# A minibinder on the arginine-rich surface of RlpA

The starting design was a 75-residue minibinder that laid a four-stranded sheet against its target, the probable endolytic peptidoglycan transglycosylase RlpA from Chitinophaga. All structures and outcomes described here were computed, and none was checked by experiment.

Target sequence: MLTGKAGREHTGDEVTVVVPEKKKETGARGVASYYADKFNGRLTANGEVFSNSKMTAAHNTLPLGTYVKVTNLRNGHSVIVRITDRLHRENTRIIDLTKAAARKLGFLTRGLTRVRVETI

Starting binder sequence: QDSKYYRLVFIEYDEEDGQYMAKFQRKEDGEYWPALFKVDNGKVKIQDAFNMLGKESPVDDKELIDFLYEQYKKQ

Folding the sequences together gives this model.
């Protein structure tokens, strides 16, 4: 990776201009699923009322309120959801979506799919 | 693809994470369970199993572990 910096003077042994290398965080990859309907009406980690009809999700490390683009790697479809909740600590999934989001992503019947999650 | 307690809906190998992605139905109550599991040294290790209705995960259920192993062997 190439980097750079500011600073040019004269012909001495000057440090090359180092441009900070941009680390492309194109998104973490993992398995997604979605909430059961019994969670409708419960409070999420950020204090909102959960509804499977909204475009929201649970994630363990992203700040609550963060918007993410979730891409279903099986079919290439994408949605934008807002992180409002945390996953149960024992699961290994990267994200749990509302049913509305899973339907738009095309995996509602299958129940799980591999996704890419990117902050926007 | 059945046992006394479970019916397989699908099973698929996830090469990227080295695990099986599966969905099964529990015959006792008809509930569907997506699951992630690995097979290591002939033993099933359930990474995750979750219920669409939010019931308790059966990750330590010997009948489920045996069922998943039999499905794995058929792959």
């Amino acid at each position: 990776m190439l980097t750079g910096k500011a600073g040019r003077e004269h012909t001495g042994d000057e440090v090359t201009v180092v441009v900070p290398e941009k680390k492309k965080e194109t998104g973490a990859r993992g398995v997604a699923s979605y909430y059961a309907d019994k969670f409708n009406g419960r409070l999420t980690a950020n204090g909102e009322v959960f509804s499977n009809s909204k475009m929201t999700a649970a994630h363990n490390t992203l700040p609550l309120g963060t918007y993410v683009k979730v891409t279903n790697l099986r079919n290439g479809h994408s949605v934008i959801v807002r992180i409002t909740d945390r996953l149960h600590r024992e699961n290994t999934r990267i994200i749990d979506l509302t049913k509305a989001a899973a339907r738009k992503l095309g995996f509602l019947t299958r129940g799980l799919t591999r996704v890419r999650v990117e902050t926007i | 693809q059945d046992s006394k307690y479970y019916r397989l809906v699908f099973i698929e190998y996830d090469e990227e994470d080295g695990q099986y992605m599966a969905k099964f139905q529990r015959k006792e109550d008809g509930e569907y369970w997506p699951a992630l599991f690995k097979v290591d040294n002939g033993k099933v290790k359930i990474q995750d199993a979750f219920n669409m209705l939010g019931k308790e995960s059966p990750v330590d259920d010997k009948e489920l572990i045996d069922f998943l192993y039999e499905q794995y062997k058929k792959q």

Acidic residues in and just after the binder's first strand formed salt bridges: E12 with the target's R74 and R110, E16 with its R29 and R114, and D14 and D17 with R114. On the fourth strand, D48 paired with the target's R93. The binder's F10, M21, P34 and F50 gathered around the target's L112, while K23 hydrogen-bonded to the backbone of the target's T109. Binder L36 rested on target V31, and binder M52 on target Y34 and G111.

Each trial mutated the reference, meaning the best design so far, and was judged against it.

## The acidic patch and the face of the sheet

Trial 1, E12N/E16L/D48E, was less likely to bind, by the model. The variant could not be placed reliably, so its contacts were unknown. N12 and L16 removed charges that had paired with target arginines, while E48 lengthened the side chain that had met the target's R93. Lost charge complementarity was a plausible cause, although the three mutations could not be separated.

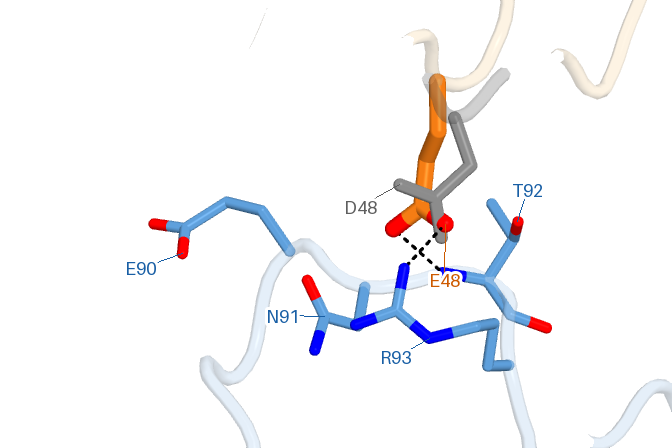
D48E beside the target's E90, N91, T92 and R93, with the old side chain in gray, the new one in orange and target residues in blue. The close-ups each come from a single predicted structure, whose polar contacts are dashed; the discussion ignores those that don't recur across predictions.

In trial 2, D17E alone lowered the modelled likelihood of binding. D17 had reached from a loop to the target's R114, and with glutamate no dependable pose emerged. Since the charge was unchanged, the extra methylene may have misplaced the carboxylate or altered the loop's preferred shape.

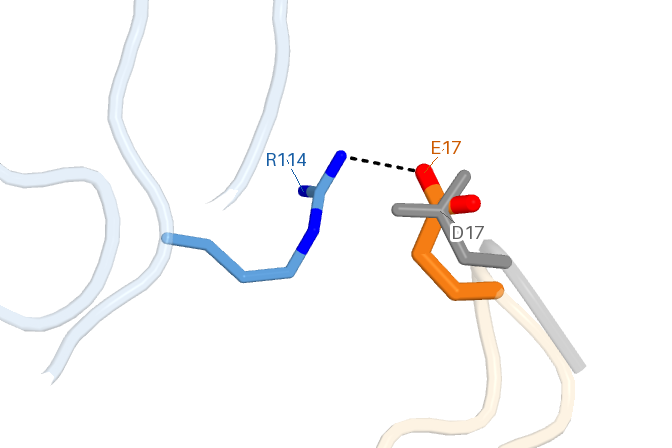
D17E and the target's R114.

E12Q/A35E/G54R, in trial 3, made binding far less likely in the model, and the pose was again uncertain. Glutamine kept the shape of E12 but lacked its charge for the target's R74 and R110. A35 had only grazed the target's L112, and G54 its K38 and F39; both became large, charged residues, with R54 possibly facing that lysine's like charge.

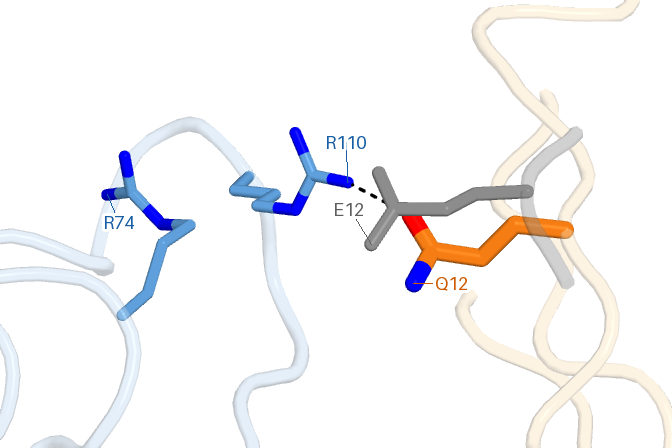
E12Q with the target's R74 and R110.

The model judged trial 4, M21F/F50V, less likely to bind and offered no trustworthy pose. M21 had lain against the target's L112, and F50 across its S33, R93 and L112. A rigid ring at one position and a short branched side chain at the other probably fitted that leucine less well, despite remaining hydrophobic.

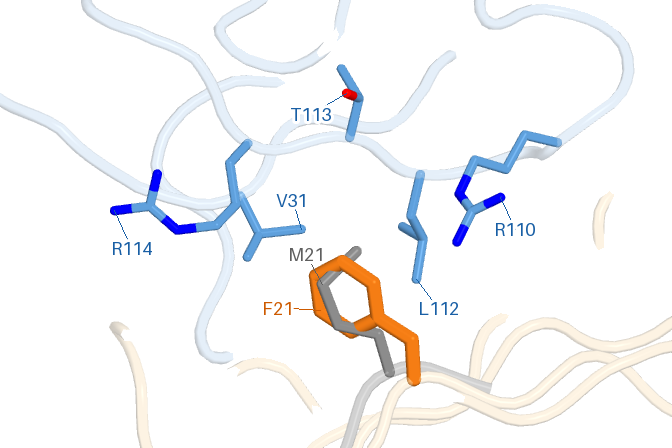
M21F among the target's V31, R110, L112, T113 and R114.

## The loop after strand 4 and the neighbouring sheet

Trial 5 introduced L53N, which was more likely to bind, by the model. The loop leucine had merely brushed the target's A36 and K38, and asparagine made no consistent contact. Binder D48 also lost its packing on the target's N91 and its hydrogen bond to the T92 backbone. The contacts did not explain the gain, though a polar residue may have suited an exposed loop. L53N entered the reference.

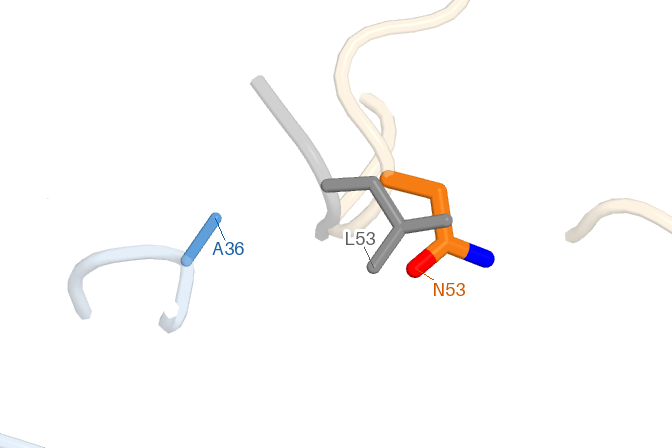
L53N near the target's A36.

With F10L/E12I, trial 6 became far less likely to bind in the prediction, and its placement was unresolved. Both original residues had engaged the target's R110, F10 by packing and E12 by a salt bridge, with E12 also reaching R74. Aliphatic side chains could supply neither a flat aromatic face nor a countercharge.

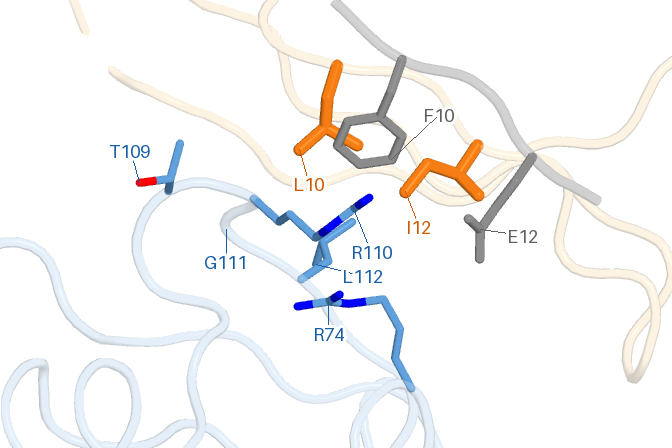
F10L/E12I with the target's R74, R110 and L112.

P34F, tested alone in trial 7, reduced the predicted chance of binding. Like proline, the phenylalanine on strand 3 lay against the target's G111 and L112. Binder K23 and D48 gained hydrogen bonds to the target's backbone at R110 and T92, respectively, but binder F50 lost contact with L112. The larger ring may have disturbed the packing around that leucine in this particular design.

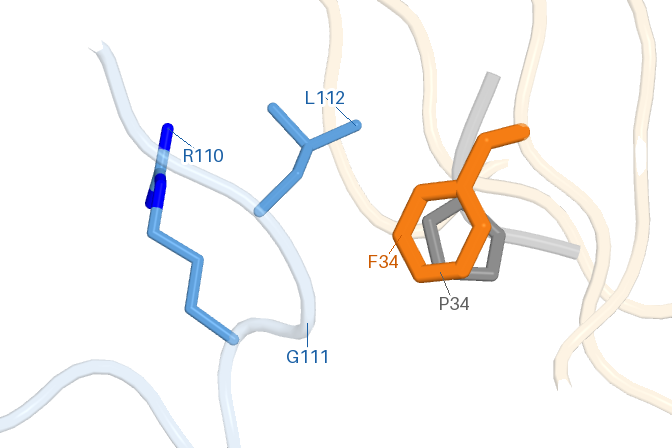
P34F against the target's R110, G111 and L112.

Trial 8 combined P34R/M52P/K55F and was far less likely to bind, by the model. R34 still touched the target's L112 but no longer G111. P52 kept the methionine's contact with the target's Y34 and exchanged packing on A36 for a backbone hydrogen bond. F55 reached the target's K38 and F39, where lysine had made no lasting contact. These additions did not rescue the design, perhaps because R34 brought positive charge near the target's R110.

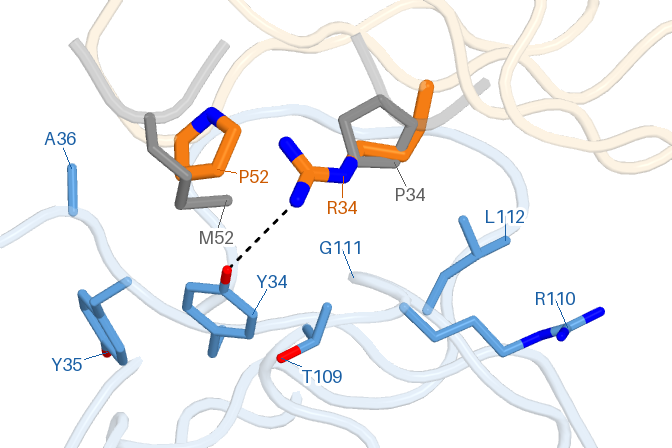
P34R/M52P with the target's Y34, A36, R110, G111 and L112.

Modelled binding was also far less likely for D48H/M52W in trial 9, which yielded no reliable complex. D48 had hydrogen-bonded to the target's T92 and paired with R93, a salt bridge that histidine could not reproduce. Tryptophan may also have been too bulky where methionine had met the target's Y34 and A36.

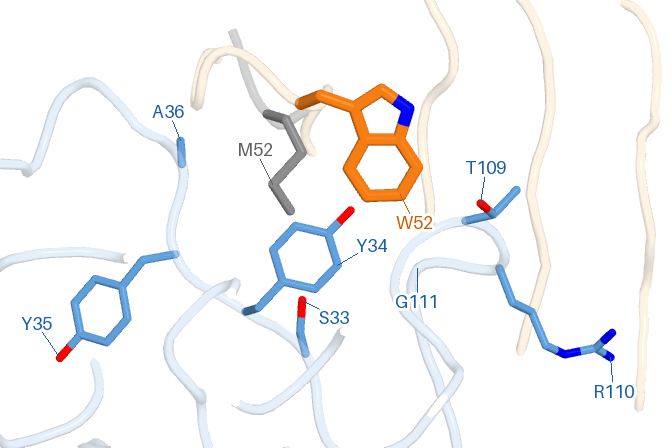
M52W near the target's S33, Y34, A36 and G111.

In trial 10, D17E/Q19F/A22L/P34R left the binder far less likely to bind, by the model, with no settled pose. It repeated the unfavorable lengthening opposite the target's R114 and again put arginine by G111 and L112. It also enlarged Q19 and A22 on strand 2, which had scarcely touched the target's V31 and L112, respectively. No single cause could be assigned.

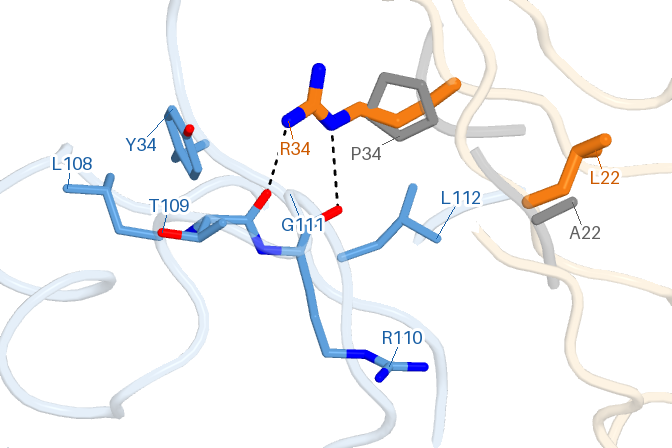
P34R/A22L with the target's R110, G111 and L112.

Trial 11, E12R/A35L/L36R/M52L, sharply reduced the modelled likelihood of binding, and the model could not position it with confidence. R12 reversed the charge facing the target's R74 and R110, and R36 replaced a leucine that had rested on its V31 and L112. Repulsion and poorer hydrophobic packing were plausible. The effects of L35, near the target's L112, and L52, by its Y34 and A36, could not be distinguished.

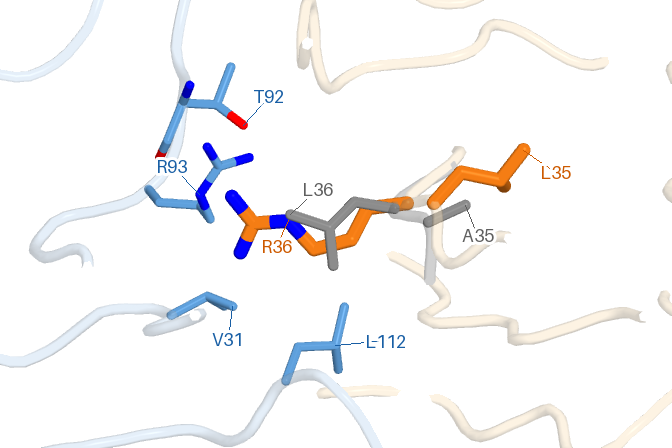
L36R/A35L, laid onto the earlier design's pose, with the target's V31, T92, R93 and L112.

Q47K/M52Q/N53S made trial 12 more likely to bind, by the model. K47 lay against the target's T92, which glutamine had only skimmed. Q52 preserved the methionine's packing on the target's Y34 and A36 with a similarly long but polar side chain, while S53, like asparagine, stayed clear. The closer fit at T92 may have helped, but no mutation was isolated. All three were carried forward.

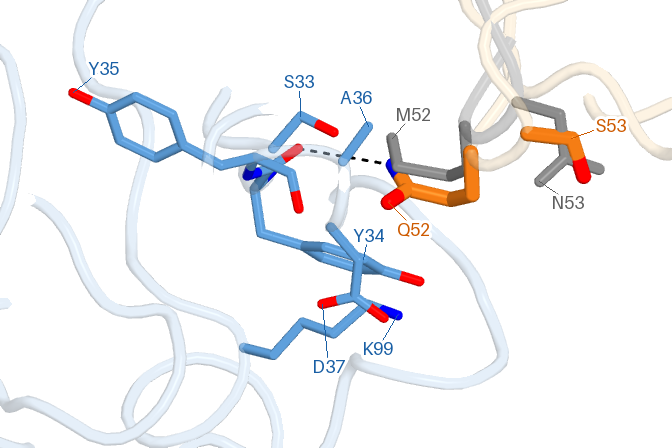
M52Q/N53S beside the target's Y34, A36, D37 and K99.

## Around the target's G111 and L112

For trial 13, F10Q/D14G/P34S, the model found binding far less likely and gave no credible pose. F10 had packed on the target's R110, D14 had formed a salt bridge with R114, and P34 had covered G111 and L112. The replacements gave up nonpolar surface and a charge at once, and glycine may have loosened the first strand.

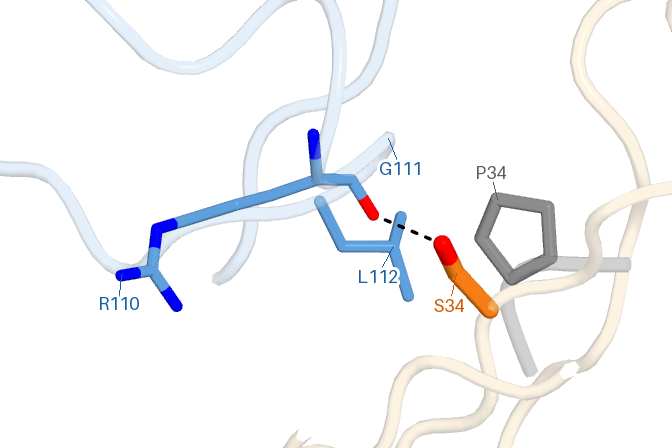
P34S by the target's R110, G111 and L112.

Trial 14, K4P/R26D/F50W, was about as likely to bind as the reference, by the model. Positions 4 and 26 stayed out of the interface. W50 retained the phenylalanine's packing on the target's S33, R93 and L112 and added a hydrogen bond to S33, as an indole can. Binder Q52 gained a hydrogen bond to the target's K99, while binder L36 lost touch with L112. The reference was unchanged.

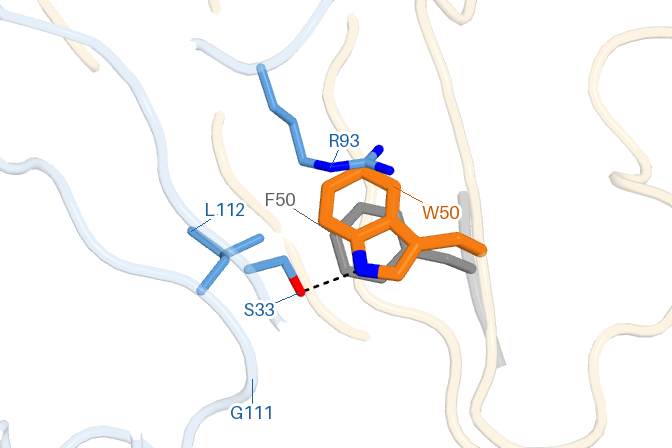
F50W with the target's S33, R93, G111 and L112.

A22T/R26D/F50W/E56D raised the modelled likelihood of binding in trial 15. W50 and Q52 made the same hydrogen bonds as in trial 14, and binder D48 now packed on the target's R89, although binder P34 and L36 both lost contact with L112. T22 touched that leucine as lightly as alanine had, and positions 26 and 56 made no regular contact. The difference from trial 14 lay in adding A22T and E56D and omitting K4P, so tryptophan alone could not take the credit. All four mutations joined the reference.

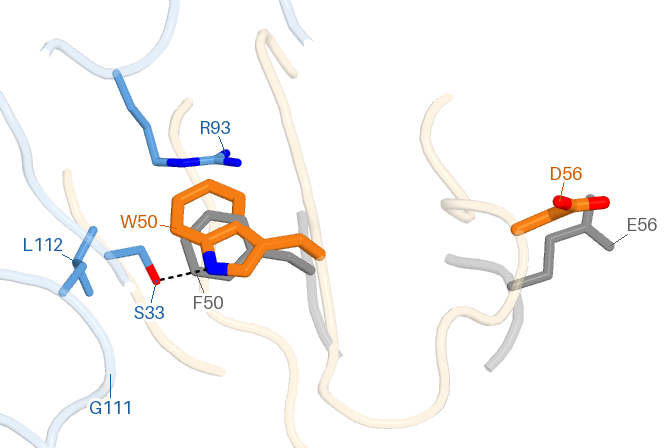
F50W/E56D, with the target's S33, R93, G111 and L112.

Trial 16, P34F/S57K, was more likely to bind, by the model. Proline had by now touched only the target's G111, and phenylalanine covered both G111 and L112; residue 57 remained off the interface. Binder Q52 gained a hydrogen bond to the target's Y34 but left A36, W50 lost its hydrogen bond to S33, and D48 its packing on R89. Unlike in trial 7, the ring restored a missing contact and residue 50 stayed on L112. That context may explain the reversal, though S57K could have contributed. Both mutations were kept.

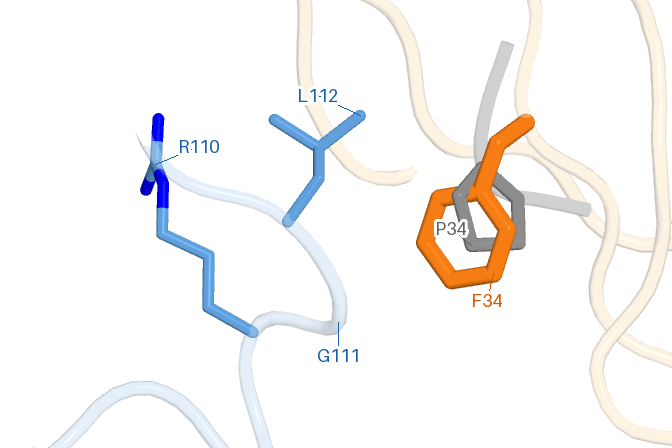
P34F over the target's R110, G111 and L112.

## The periphery and the aromatic contacts

K74N, in trial 17, left the modelled likelihood of binding essentially unchanged. Neither lysine nor asparagine at this position in the binder's helix engaged the target, consistent with a tolerant site. The mutation was not retained.

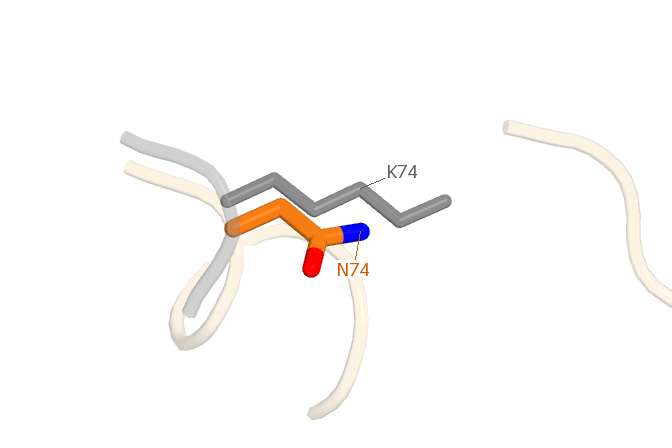
K74N, with no target residue close enough to be drawn.

Trial 18 paired K4P/K55S and came out less likely to bind, by the model. Neither loop position held a contact before or after, and binder D48 even gained a hydrogen bond to the backbone of the target's T92. The contacts left the decline unexplained.

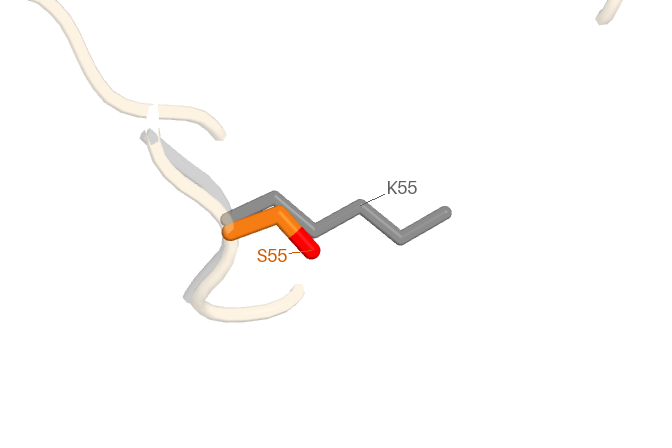
K55S, with no target residue near enough to appear.

In trial 19, F10Q/F34Q/Q52F made binding far less likely according to the model, and no firm pose remained. F10 had packed on the target's R110 and L112, and F34 on its G111 and L112, so the glutamines removed much of the nonpolar cover there. Phenylalanine at 52, in turn, could not make glutamine's hydrogen bond to the target's Y34.

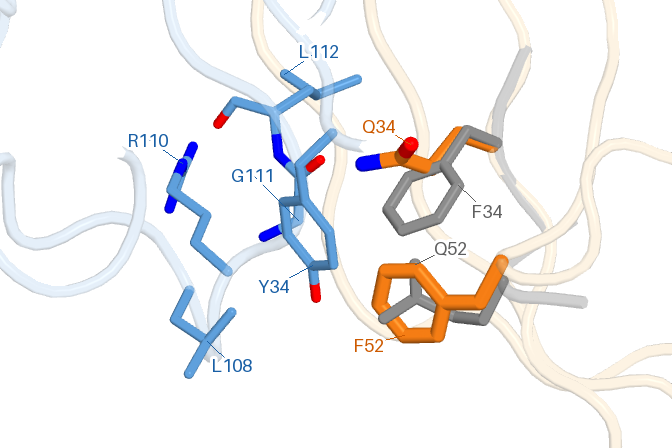
Q52F/F34Q, laid onto the earlier design's pose, with the target's Y34, R110, G111 and L112.

## The interface as a whole

The best design came from trial 16 and carried A22T/R26D/P34F/Q47K/F50W/M52Q/L53S/E56D/S57K. By the model, it was far more likely to bind than the starting design, and its interface was predicted with confidence.

Final binder sequence: QDSKYYRLVFIEYDEEDGQYMTKFQDKEDGEYWFALFKVDNGKVKIKDAWNQSGKDKPVDDKELIDFLYEQYKKQ

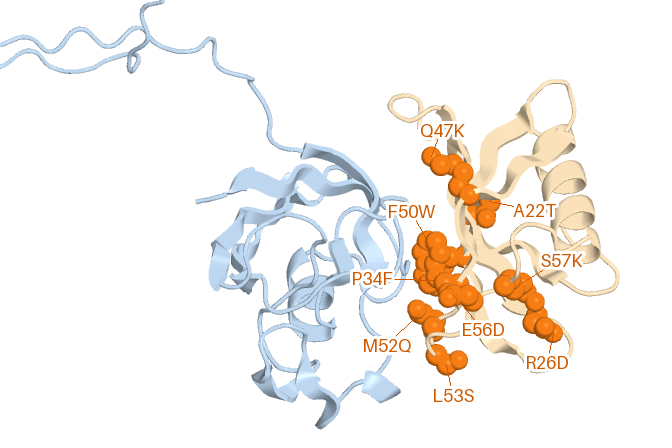
The final complex, with the target in pale blue, the binder in pale orange and side chains that differ from the start as orange spheres.

The predictions favored carboxylates facing the target's arginines: binder E12 for R74 and R110, D14, E16 and D17 for R114, E16 also for R29, and D48 for R89 and R93. Every variant that removed one of these charges fared worse, though always alongside other mutations. Even lengthening D17 was unfavorable.

They also favored a nonpolar cover for the target's G111 and L112, built from binder F10, M21, an aromatic residue at 50 and, depending on its surroundings, proline or phenylalanine at 34. Beside this cover, binder L36 met the target's V31, and K23 bonded to its T109 backbone. In the loop, glutamine suited position 52 against the target's Y34, and a small polar residue suited 53. The changes to avoid, on the evidence of combined mutations, were positive charge at 12, 34 or 36, smaller side chains at 10 or 50, polar residues at 10 or 34, and aromatic bulk at 52.